The target is a (2Fe-2S)-binding protein from Omnitrophica bacterium.

Target sequence: MIDVVFDPWDLTGKGEEGDSLLEIALEHGIPLQHACGGDAVCSTCAVRVIKGEVALSDMEDLEEETLDKLLPDRTANTRLACQTRIVLESRATLVRVISLEEQRLPSA

Starting minibinder sequence: SLKMQERTLKIMIRIVEDMEDQVYEDMEELERELMRMVEENFGGEEEAMAKRMARKILRKARKEQLFGLHVILEALEDELDEVKAQQ

Structure prediction before any mutation:
């Protein structure tokens, strides 16, 4: 298993190879938005990958097309959590991501 | 001594972990510079295409650097395990 930390909540889920970041969040009660139910047609599950990118699947064309359409000014480390899967379990790697939807909300 | 080796390996692991953090910071700065240059040199559909291409290149470059550091970290962790097992 690998630890996946979801900011801004600072909550940790545990994942195995093949699990999506969205699946891990939902299984651990982490309130990551997913308006389209994980079908890669919305951006509410969008996260930025802060750490652990080596453990994550490569971005496929469908995900990139959705991001181009809905988040044209995104950073290169932006992913759809529903389309991003664990591909490497390593003791040297912890995954940390931050939700774009929740990051935009004022902290106060 | 084995204790000195253990201490040395732990420090080396910390250094490489710090290098990983630096890769993320450096690539964020490079991204800002590249996007600024794209915005200055392209407009409209060409700008959007150039940004898409730049993002792909940046993701590939970052992942390659991080993978190299990951390999080094795995090797250091393996060496540390061997030193601990000899104690």
């Amino acid at each position: 298993m690998i630890d996946v930390v979801f900011d801004p909540w600072d909550l940790t889920g545990k994942g195995e190879e093949g699990d999506s970041l969205l699946e891990i969040a939902l299984e651990h009660g982490i309130p990551l938005q997913h308006a389209c139910g994980g079908d890669a047609v919305c951006s509410t599950c969008a996260v930025r990958v802060i750490k652990g990118e080596v453990a994550l699947s490569d971005m496929e064309d469908l995900e990139e097309e959705t991001l181009d359409k809905l988040l044209p000014d995104r950073t290169a480390n932006t992913r759809l959590a529903c389309q991003t899967r664990i591909v490497l379990e390593s003791r040297a790697t912890l995954v940390r991501v931050i939700s774009l939807e929740e990051q935009r909300l004022p902290s106060a | 001594s084995l204790k000195m080796q253990e201490r040395t390996l732990k420090i080396m692991i910390r250094i490489v972990e710090d290098m990983e953090d630096q890769v993320y910071e450096d690539m964020e700065e490079l991204e800002r510079e590249l996007m600024r240059m794209v915005e200055e040199n392209f407009g409209g559909e060409e700008e959007a295409m150039a940004k898409r291409m730049a993002r792909k290149i940046l993701r590939k470059a970052r992942k390659e650097q991080l993978f190299g550091l990951h390999v080094i970290l795995e090797a250091l962790e393996d060496e540390l395990d061997e030193v601990k097992a000899q104690q």

All structures and effects on binding below come from prediction, so they are plausible estimates and not measurements.

The first trial is K56R, at a binder lysine that rests against the target's Glu64 and forms a salt bridge with it. Predicted binding is essentially unchanged, so the starting design remains the reference, the best design so far. Arginine makes the same contacts, suggesting that either long, positive side chain will do.

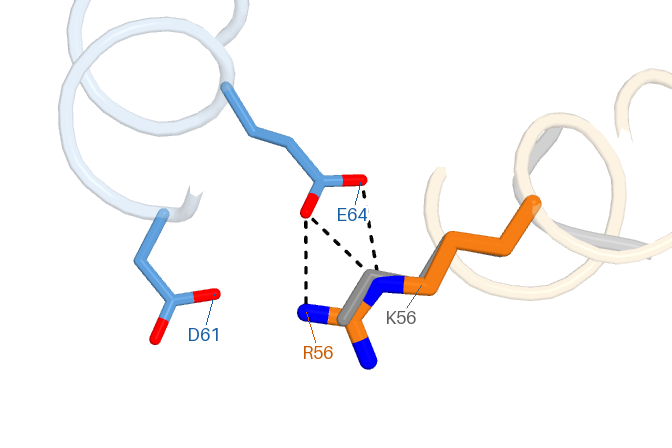
K56R near the target's Asp61 and Glu64, with the old side chain in gray, the new one in orange and target residues in blue. Throughout, dashed lines are the polar contacts of just the one model drawn; the text follows the consensus of the predictions, so the two can differ.

R62E reverses the charge of a binder arginine that pairs with the target's Glu53. The mutation is predicted to weaken binding and is dropped. Two negative charges now sit close together, and the binder's Tyr24 also loses its hydrogen bond to the Glu53 backbone. Repulsion in place of attraction is the likely cause.

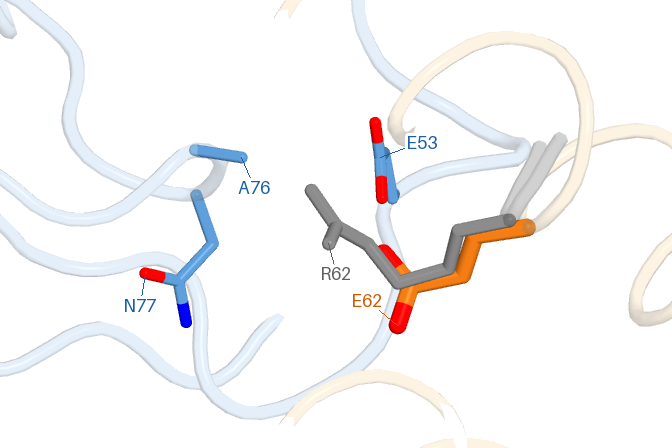
R62E with the target's Glu53, Ala76 and Asn77.

Next comes K63R/L66F. The binder's Lys63 lies against the target's Val54, hydrogen-bonds to the Leu56 backbone and pairs with Asp58, while the binder's Leu66 only grazes the target's Glu53. This variant is a poorer predicted binder, and the reference stays. It has no reliable bound pose. Both replacements are bulkier, so crowding is possible, but neither can be singled out.

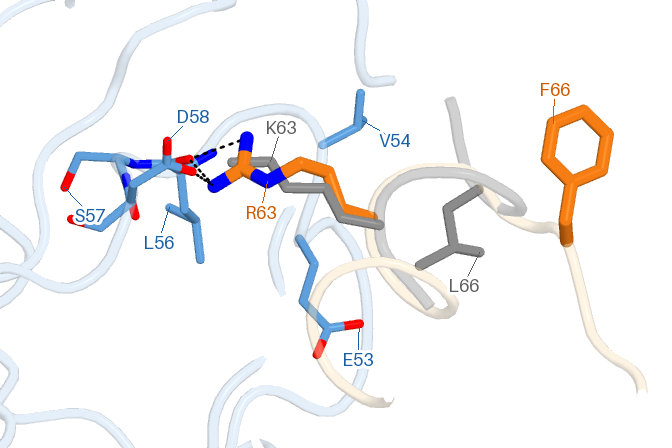
K63R/L66F beside target residues Glu53, Val54, Leu56, Ser57 and Asp58.

R55S/L58W changes two binder residues that touch the target's Ala76. Arg55 also lies along the target's Arg74, despite their like charges, and hydrogen-bonds to the backbone of Pro72 and Arg74. The pair is expected to reduce affinity sharply and is discarded. The binder cannot be placed with confidence. Serine may be too short to cover this loop, or tryptophan too large for the space next door.

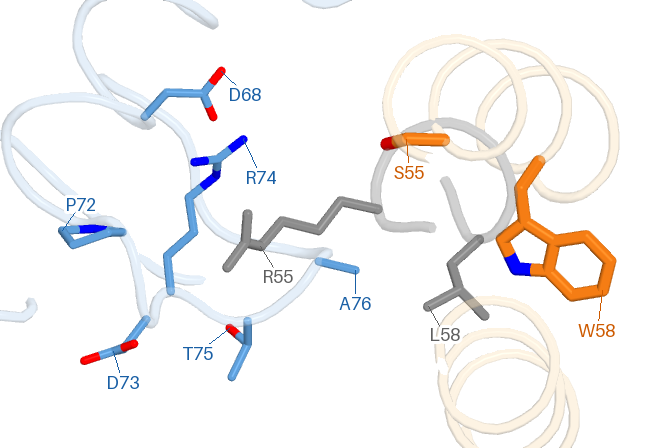
R55S/L58W by the target's Asp68 and the loop from Pro72 to Ala76.

In Y24L/R52L/R59F, three binder residues become more hydrophobic. Tyr24 sits on the target's Ile50 and Lys51 and hydrogen-bonds to the backbone of Gly52 and Glu53. Arg52 touches the target's Glu64 and forms a salt bridge with Asp68, while Arg59 pairs with Glu64 and contacts Met59 and Ala76. The result is a poorer predicted binder, which is not kept. Its pose is uncertain, though removing positive charges opposite an acidic helix is a plausible cost.

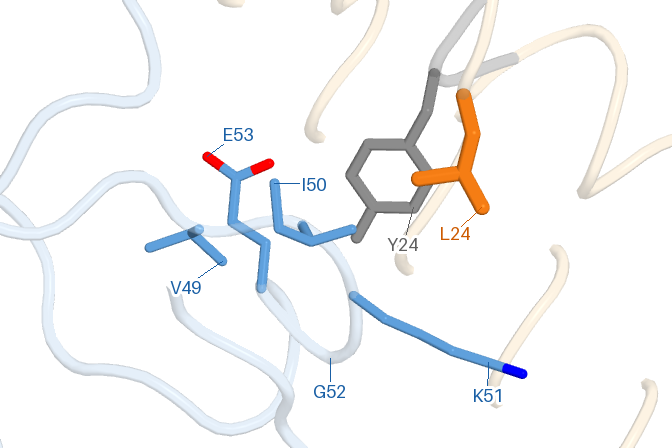
Y24L overlaid on the reference's pose, with target residues Val49 to Glu53.

Y24L is then tried alone, replacing the ring that reaches the target's Ile50 through Glu53. Expected affinity stays about the same, and the reference keeps its tyrosine. Leucine retains only the contact with the target's Lys51, so the tyrosine's hydrogen bonds appear dispensable. This points to the arginine replacements, or the combination, as the trouble in the previous trial.

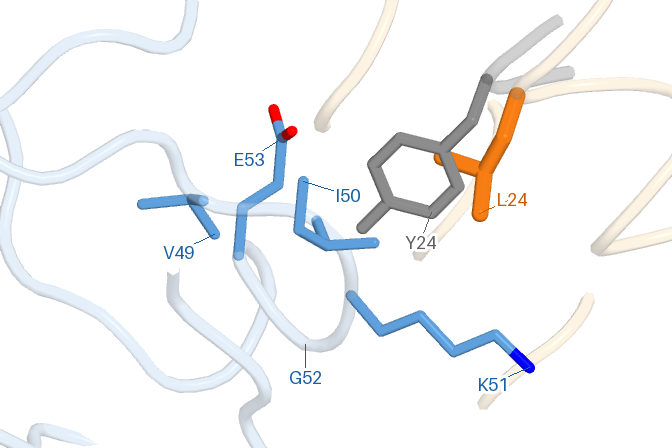
Y24L against the target's Val49 to Glu53.

R52S/R55Y replaces the binder arginines that pair with the target's Asp68 and reach its Pro72 to Ala76 loop. The variant is a comparable predicted binder and is not adopted. Ser52 hydrogen-bonds to Asp68, while Tyr55 preserves the backbone hydrogen bonds and lies across Arg74, Thr75 and Ala76. Elsewhere, the binder's Arg62 gains a hydrogen bond to the Ala76 backbone, but its Lys56 and Arg59 lose some packing. A ring seems acceptable at position 55, although gains and losses could be cancelling.

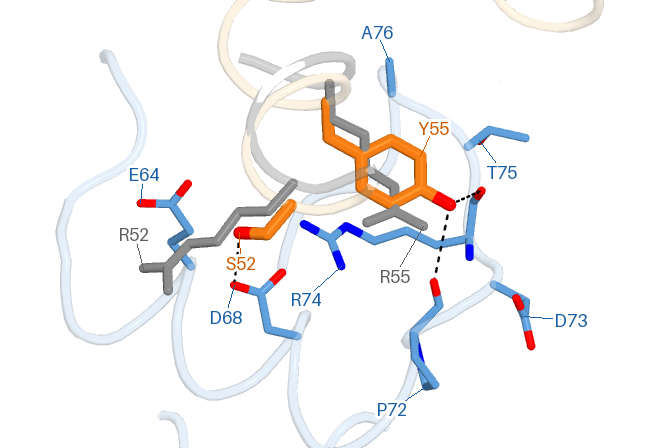
R52S/R55Y with the target's Glu64, Asp68 and Pro72 to Ala76.

Y24W puts a larger ring where the binder's tyrosine meets the target's Ile50 and Lys51. It is predicted to weaken binding, so tyrosine stays. No dependable pose emerges. Since leucine is tolerated, the shape or bulk of tryptophan is a likelier problem than the missing hydroxyl.

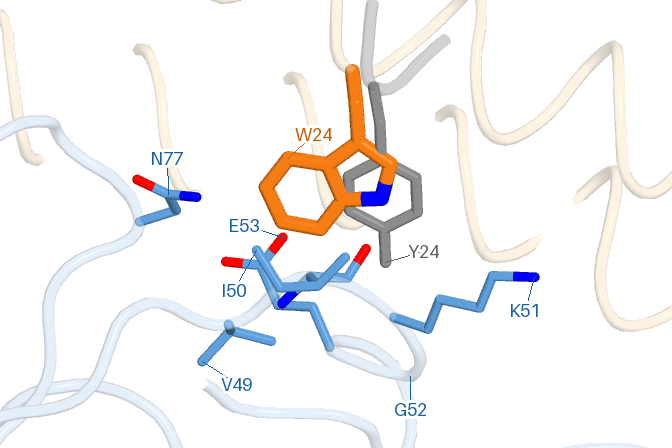
Y24W near the target's Val49 to Glu53 and Asn77.

In E31V/E77Q, the binder's Glu31 starts out against the target's Thr75 and Ala76, with a hydrogen bond to the Ala76 backbone, while its Glu77 just brushes the target's Arg91. The variant is a much poorer predicted binder and is set aside without a trustworthy pose. Valine cannot make a side-chain hydrogen bond, which makes position 31 the stronger suspect, though the two mutations are not separated.

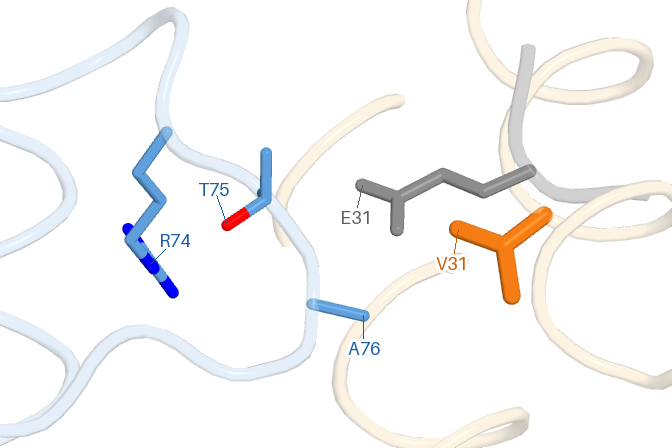
E31V beside the target's Arg74, Thr75 and Ala76.

E28R/R55T/K56R alters the binder's Glu28, which has only a faint contact with the target's Arg48, along with Arg55 on the target's Arg74 loop and Lys56 at Glu64. Together they are expected to reduce affinity, and none is kept. The pose is again unresolved. K56R is neutral alone, so suspicion falls on the short threonine or on a new positive charge near the target's Arg48.

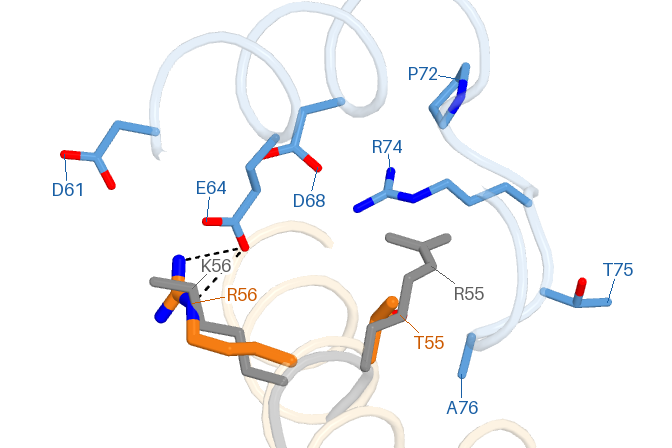
R55T and K56R with target residues including Asp61, Glu64, Asp68, Arg74 and Ala76.

Y24H/E77R gives the binder a smaller, polar ring at the target's Ile50 and Lys51, and reverses the charge at the edge of the target's Arg91. Binding is predicted to weaken, leaving the reference in place. Histidine may cover the strand poorly, or the arginines may repel, but without a reliable pose the cause remains open.

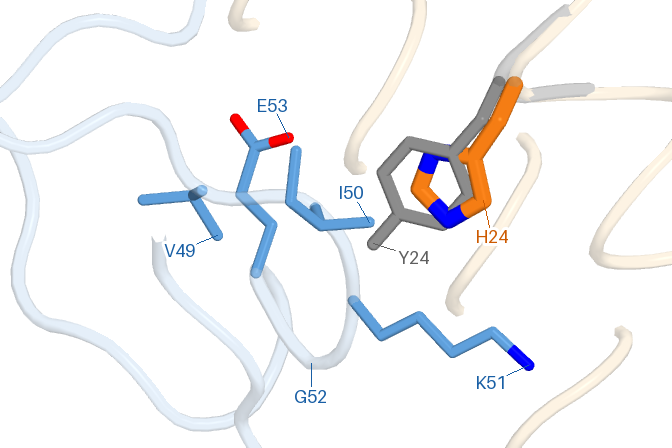
Y24H with the target's Val49 to Glu53.

Y24L/E31P/L66T combines the leucine swap at the target's Lys51 with changes to the binder's Glu31, which bonds to the target's Ala76, and Leu66, which skims Glu53. This is expected to reduce affinity greatly and is rejected. No bound arrangement is convincing. Proline is the natural suspect, since it both removes the hydrogen-bonding side chain and tends to disrupt helices, here the binder's first. L66T may also contribute.

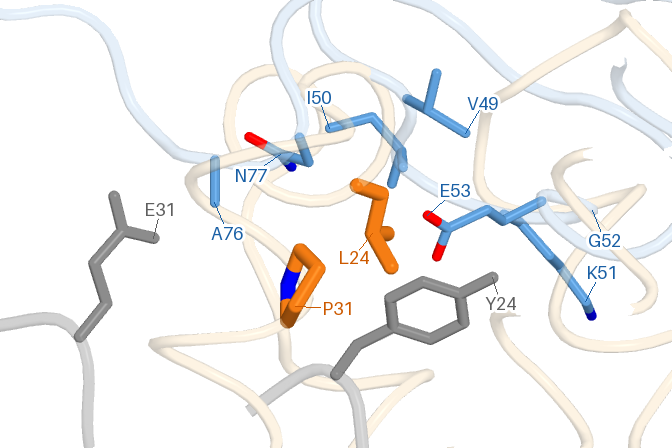
Y24L and E31P overlaid on the reference's pose, with the target's Val49 to Glu53, Ala76 and Asn77.

Y24R/E28D replaces the binder's tyrosine on the target's Ile50 and Lys51 and shortens the glutamate near the target's Arg48. The variant is a better predicted binder and becomes the reference. Arg24 still lies on Lys51, hydrogen-bonds to the Ile50 backbone and adds a salt bridge to Glu53. The binder's Arg62 now packs on Glu53 too, while its Arg52 and Leu58 lose packing on Asp68 and Ala76, respectively. Asp28 has no lasting target contact, so the new charge pair is the likelier source of the gain, though neither mutation is tested alone.

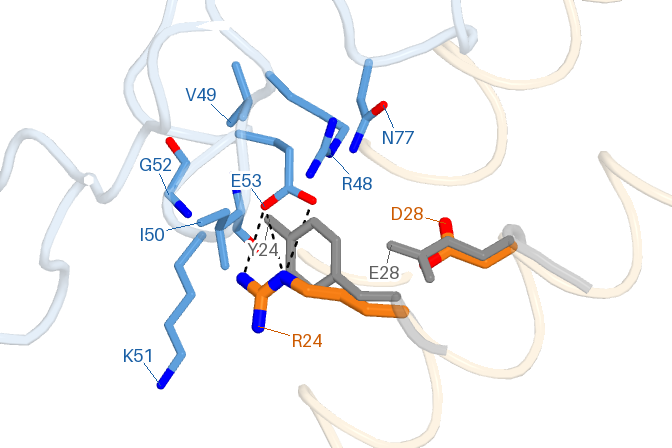
Y24R/E28D with the target's Arg48 to Glu53 and Asn77.

On this new reference comes K51R/R59Q. The binder's Lys51 now hardly reaches the target's Asp73, while its Arg59 still pairs with Glu64 and touches Met59 and Ala76. The pair is predicted to weaken binding and is not carried forward. Arg51 finds no stable partner, Gln59 keeps only Met59, and the binder's Arg55 loses contact with Ala76. The missing salt bridge to Glu64 probably matters, since neutral glutamine cannot replace it.

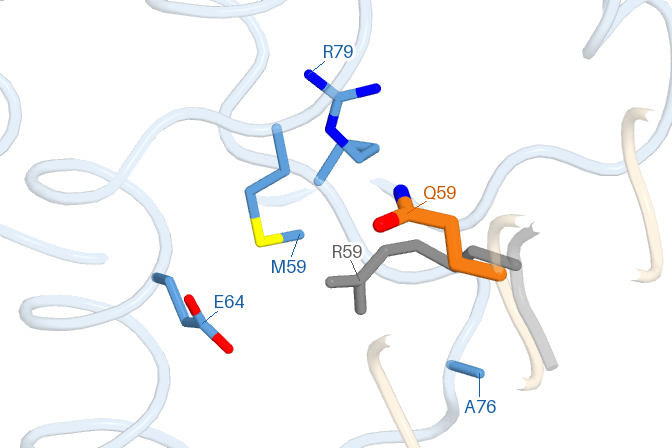
R59Q among the target's Met59, Glu64, Ala76 and Arg79.

R59Q/D81N neutralizes the same binder arginine at the target's Glu64, along with an aspartate that pairs with the target's Arg91. This too is a poorer predicted binder, and the reference holds. Gln59 again touches only Met59, and Asn81 scarcely meets Arg91. The binder's Arg52 and Lys56 stop packing on Glu64, although Arg52 regains packing on Asp68. Every variant lacking Arg59 has fared worse, which suggests it is valuable, but each carries other mutations too.

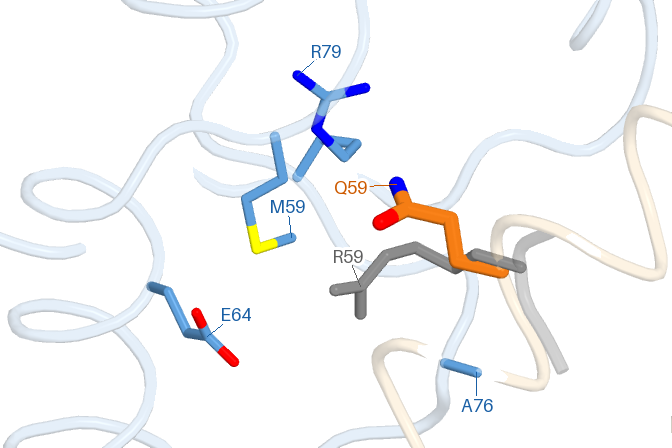
R59Q, from the R59Q/D81N variant, with the target's Met59, Glu64, Ala76 and Arg79.

E77L replaces a binder glutamate that, in the current reference, makes only glancing contact with the target's Ala92. It is expected to enhance affinity and joins the reference. Leucine settles against the target's Arg91 and Ala92, and a backbone hydrogen bond to Arg91 appears. As the only mutation, it earns the credit. The likely reason is that alanine and the hydrocarbon stem of arginine offer a nonpolar surface that glutamate was barely using.

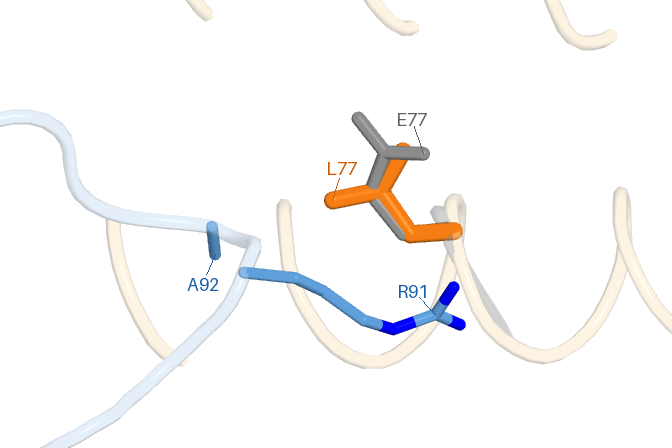
E77L beside the target's Arg91 and Ala92.

R55W/K56R/F67W changes three positions on the binder's second helix. Arg55 currently pairs with the target's Asp68, bonds to the backbone of Pro72 and Arg74, and lies on Arg74 and Ala76. Lys56 pairs with the target's Asp61 and Glu64, and Phe67 rests on its Val54. The combination is predicted to strengthen binding, and all three enter the reference.

Trp55 gives up the polar bonds but covers Arg74, Thr75 and Ala76, and no longer puts a positive charge beside Arg74. Arg56 keeps Glu64 but not Asp61, and Trp67 stays on Val54. K56R was neutral earlier, so the larger rings may be responsible, though their shares are unknown.

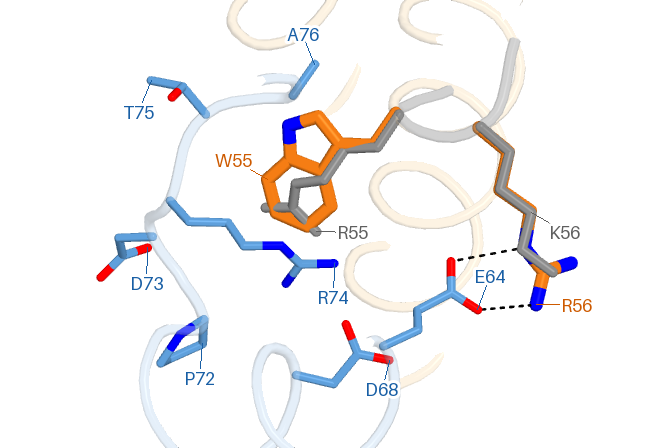
R55W and K56R with the target's Glu64, Asp68 and Pro72 to Ala76.

In R24W/K63E/L73V, the binder's Arg24 is the residue bridging to the target's Glu53, Lys63 links to its Val54, Leu56 and Asp58, and Leu73 touches its Ala92. The variant is a far poorer predicted binder and is discarded. Trp24 spreads across Val49, Ile50, Lys51, Glu53 and Asn77 and keeps the Ile50 hydrogen bond, but loses the salt bridge. Glu63 loses the lysine's contacts and faces the like-charged Asp58, while Val73 still reaches Ala92. Broader contact apparently cannot make up for the poorer match of charges.

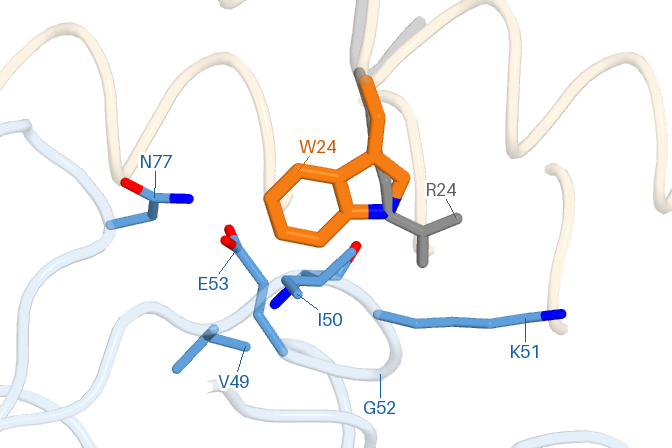
R24W with the target's Val49 to Glu53 and Asn77.

R24Q/E74Q/L77R again replaces the binder's arginine at the target's Glu53, together with Glu74, which hydrogen-bonds to the target's Ser90, and Leu77, which lies on Arg91 and Ala92. The mutations are predicted to weaken binding substantially, and the reference stands. Gln24 only skims Ile50 to Gly52, and Gln74 loses Ser90. Arg77 keeps the packing and hydrogen-bonds to the Arg91 backbone, and the binder's Asp21 gains a salt bridge to the target's Lys51. These additions seem not to offset the lost bonds and the extra positive charge near Arg91.

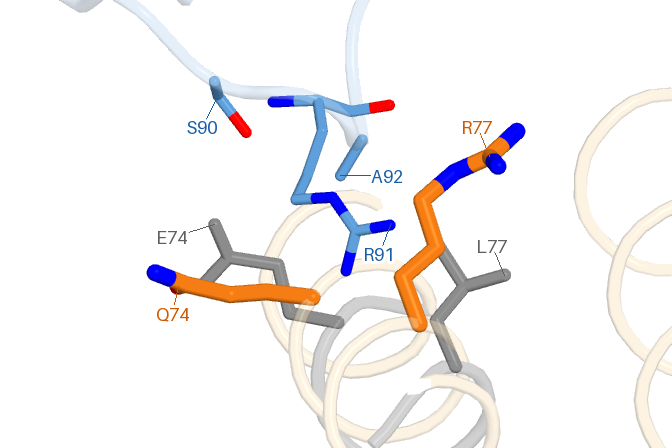
E74Q and L77R with the target's Ser90, Arg91 and Ala92.

The best design overall carries Y24R/E28D/R55W/K56R/F67W/E77L. It is a far better predicted binder than the starting design, and its interface is modelled with confidence.

Final sequence: SLKMQERTLKIMIRIVEDMEDQVREDMDELERELMRMVEENFGGEEEAMAKRMAWRILRKARKEQLWGLHVILEALLDELDEVKAQQ

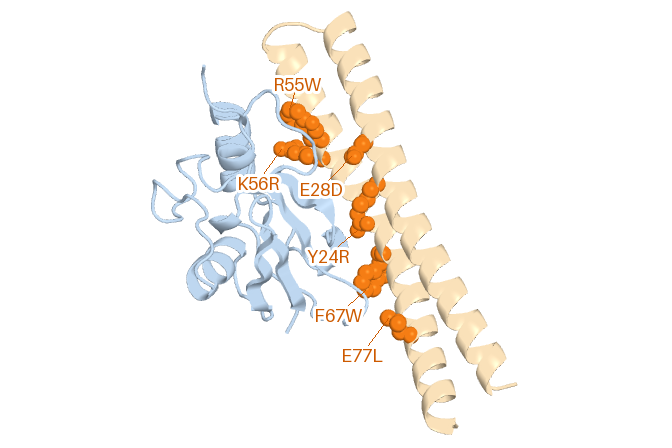
The whole final complex, with the target in pale blue, the binder in pale orange and side chains that differ from the start as orange spheres.

The predictions favor long, positive side chains opposite this target's acidic residues: binder Arg24 and Arg62 at Glu53, Lys63 at Asp58, and Arg59 with either lysine or arginine at position 56 facing Glu64. Binder Arg52 pairs with the target's Asp68 but seems more negotiable. Polar contacts complete the pattern, with binder Glu31 bonding to the target's Ala76 backbone, Glu74 to Ser90, and Asp78 and Asp81 to Arg91.

They also favor nonpolar cover in particular places. Leucine at binder position 77, on the target's Arg91 and Ala92, has the most direct support. A large side chain suits position 55 over the target's Arg74 to Ala76, with tryptophan in the best design, and binder Trp67 and His70 cover the target's Val54.

The modelled results argue against acids at binder positions 62 and 63, tryptophan at 24, short side chains at 55, and the loss of Glu31 or Arg59. Only R62E and Y24W among these are tested alone, so the other cautions are inferences from combined mutations.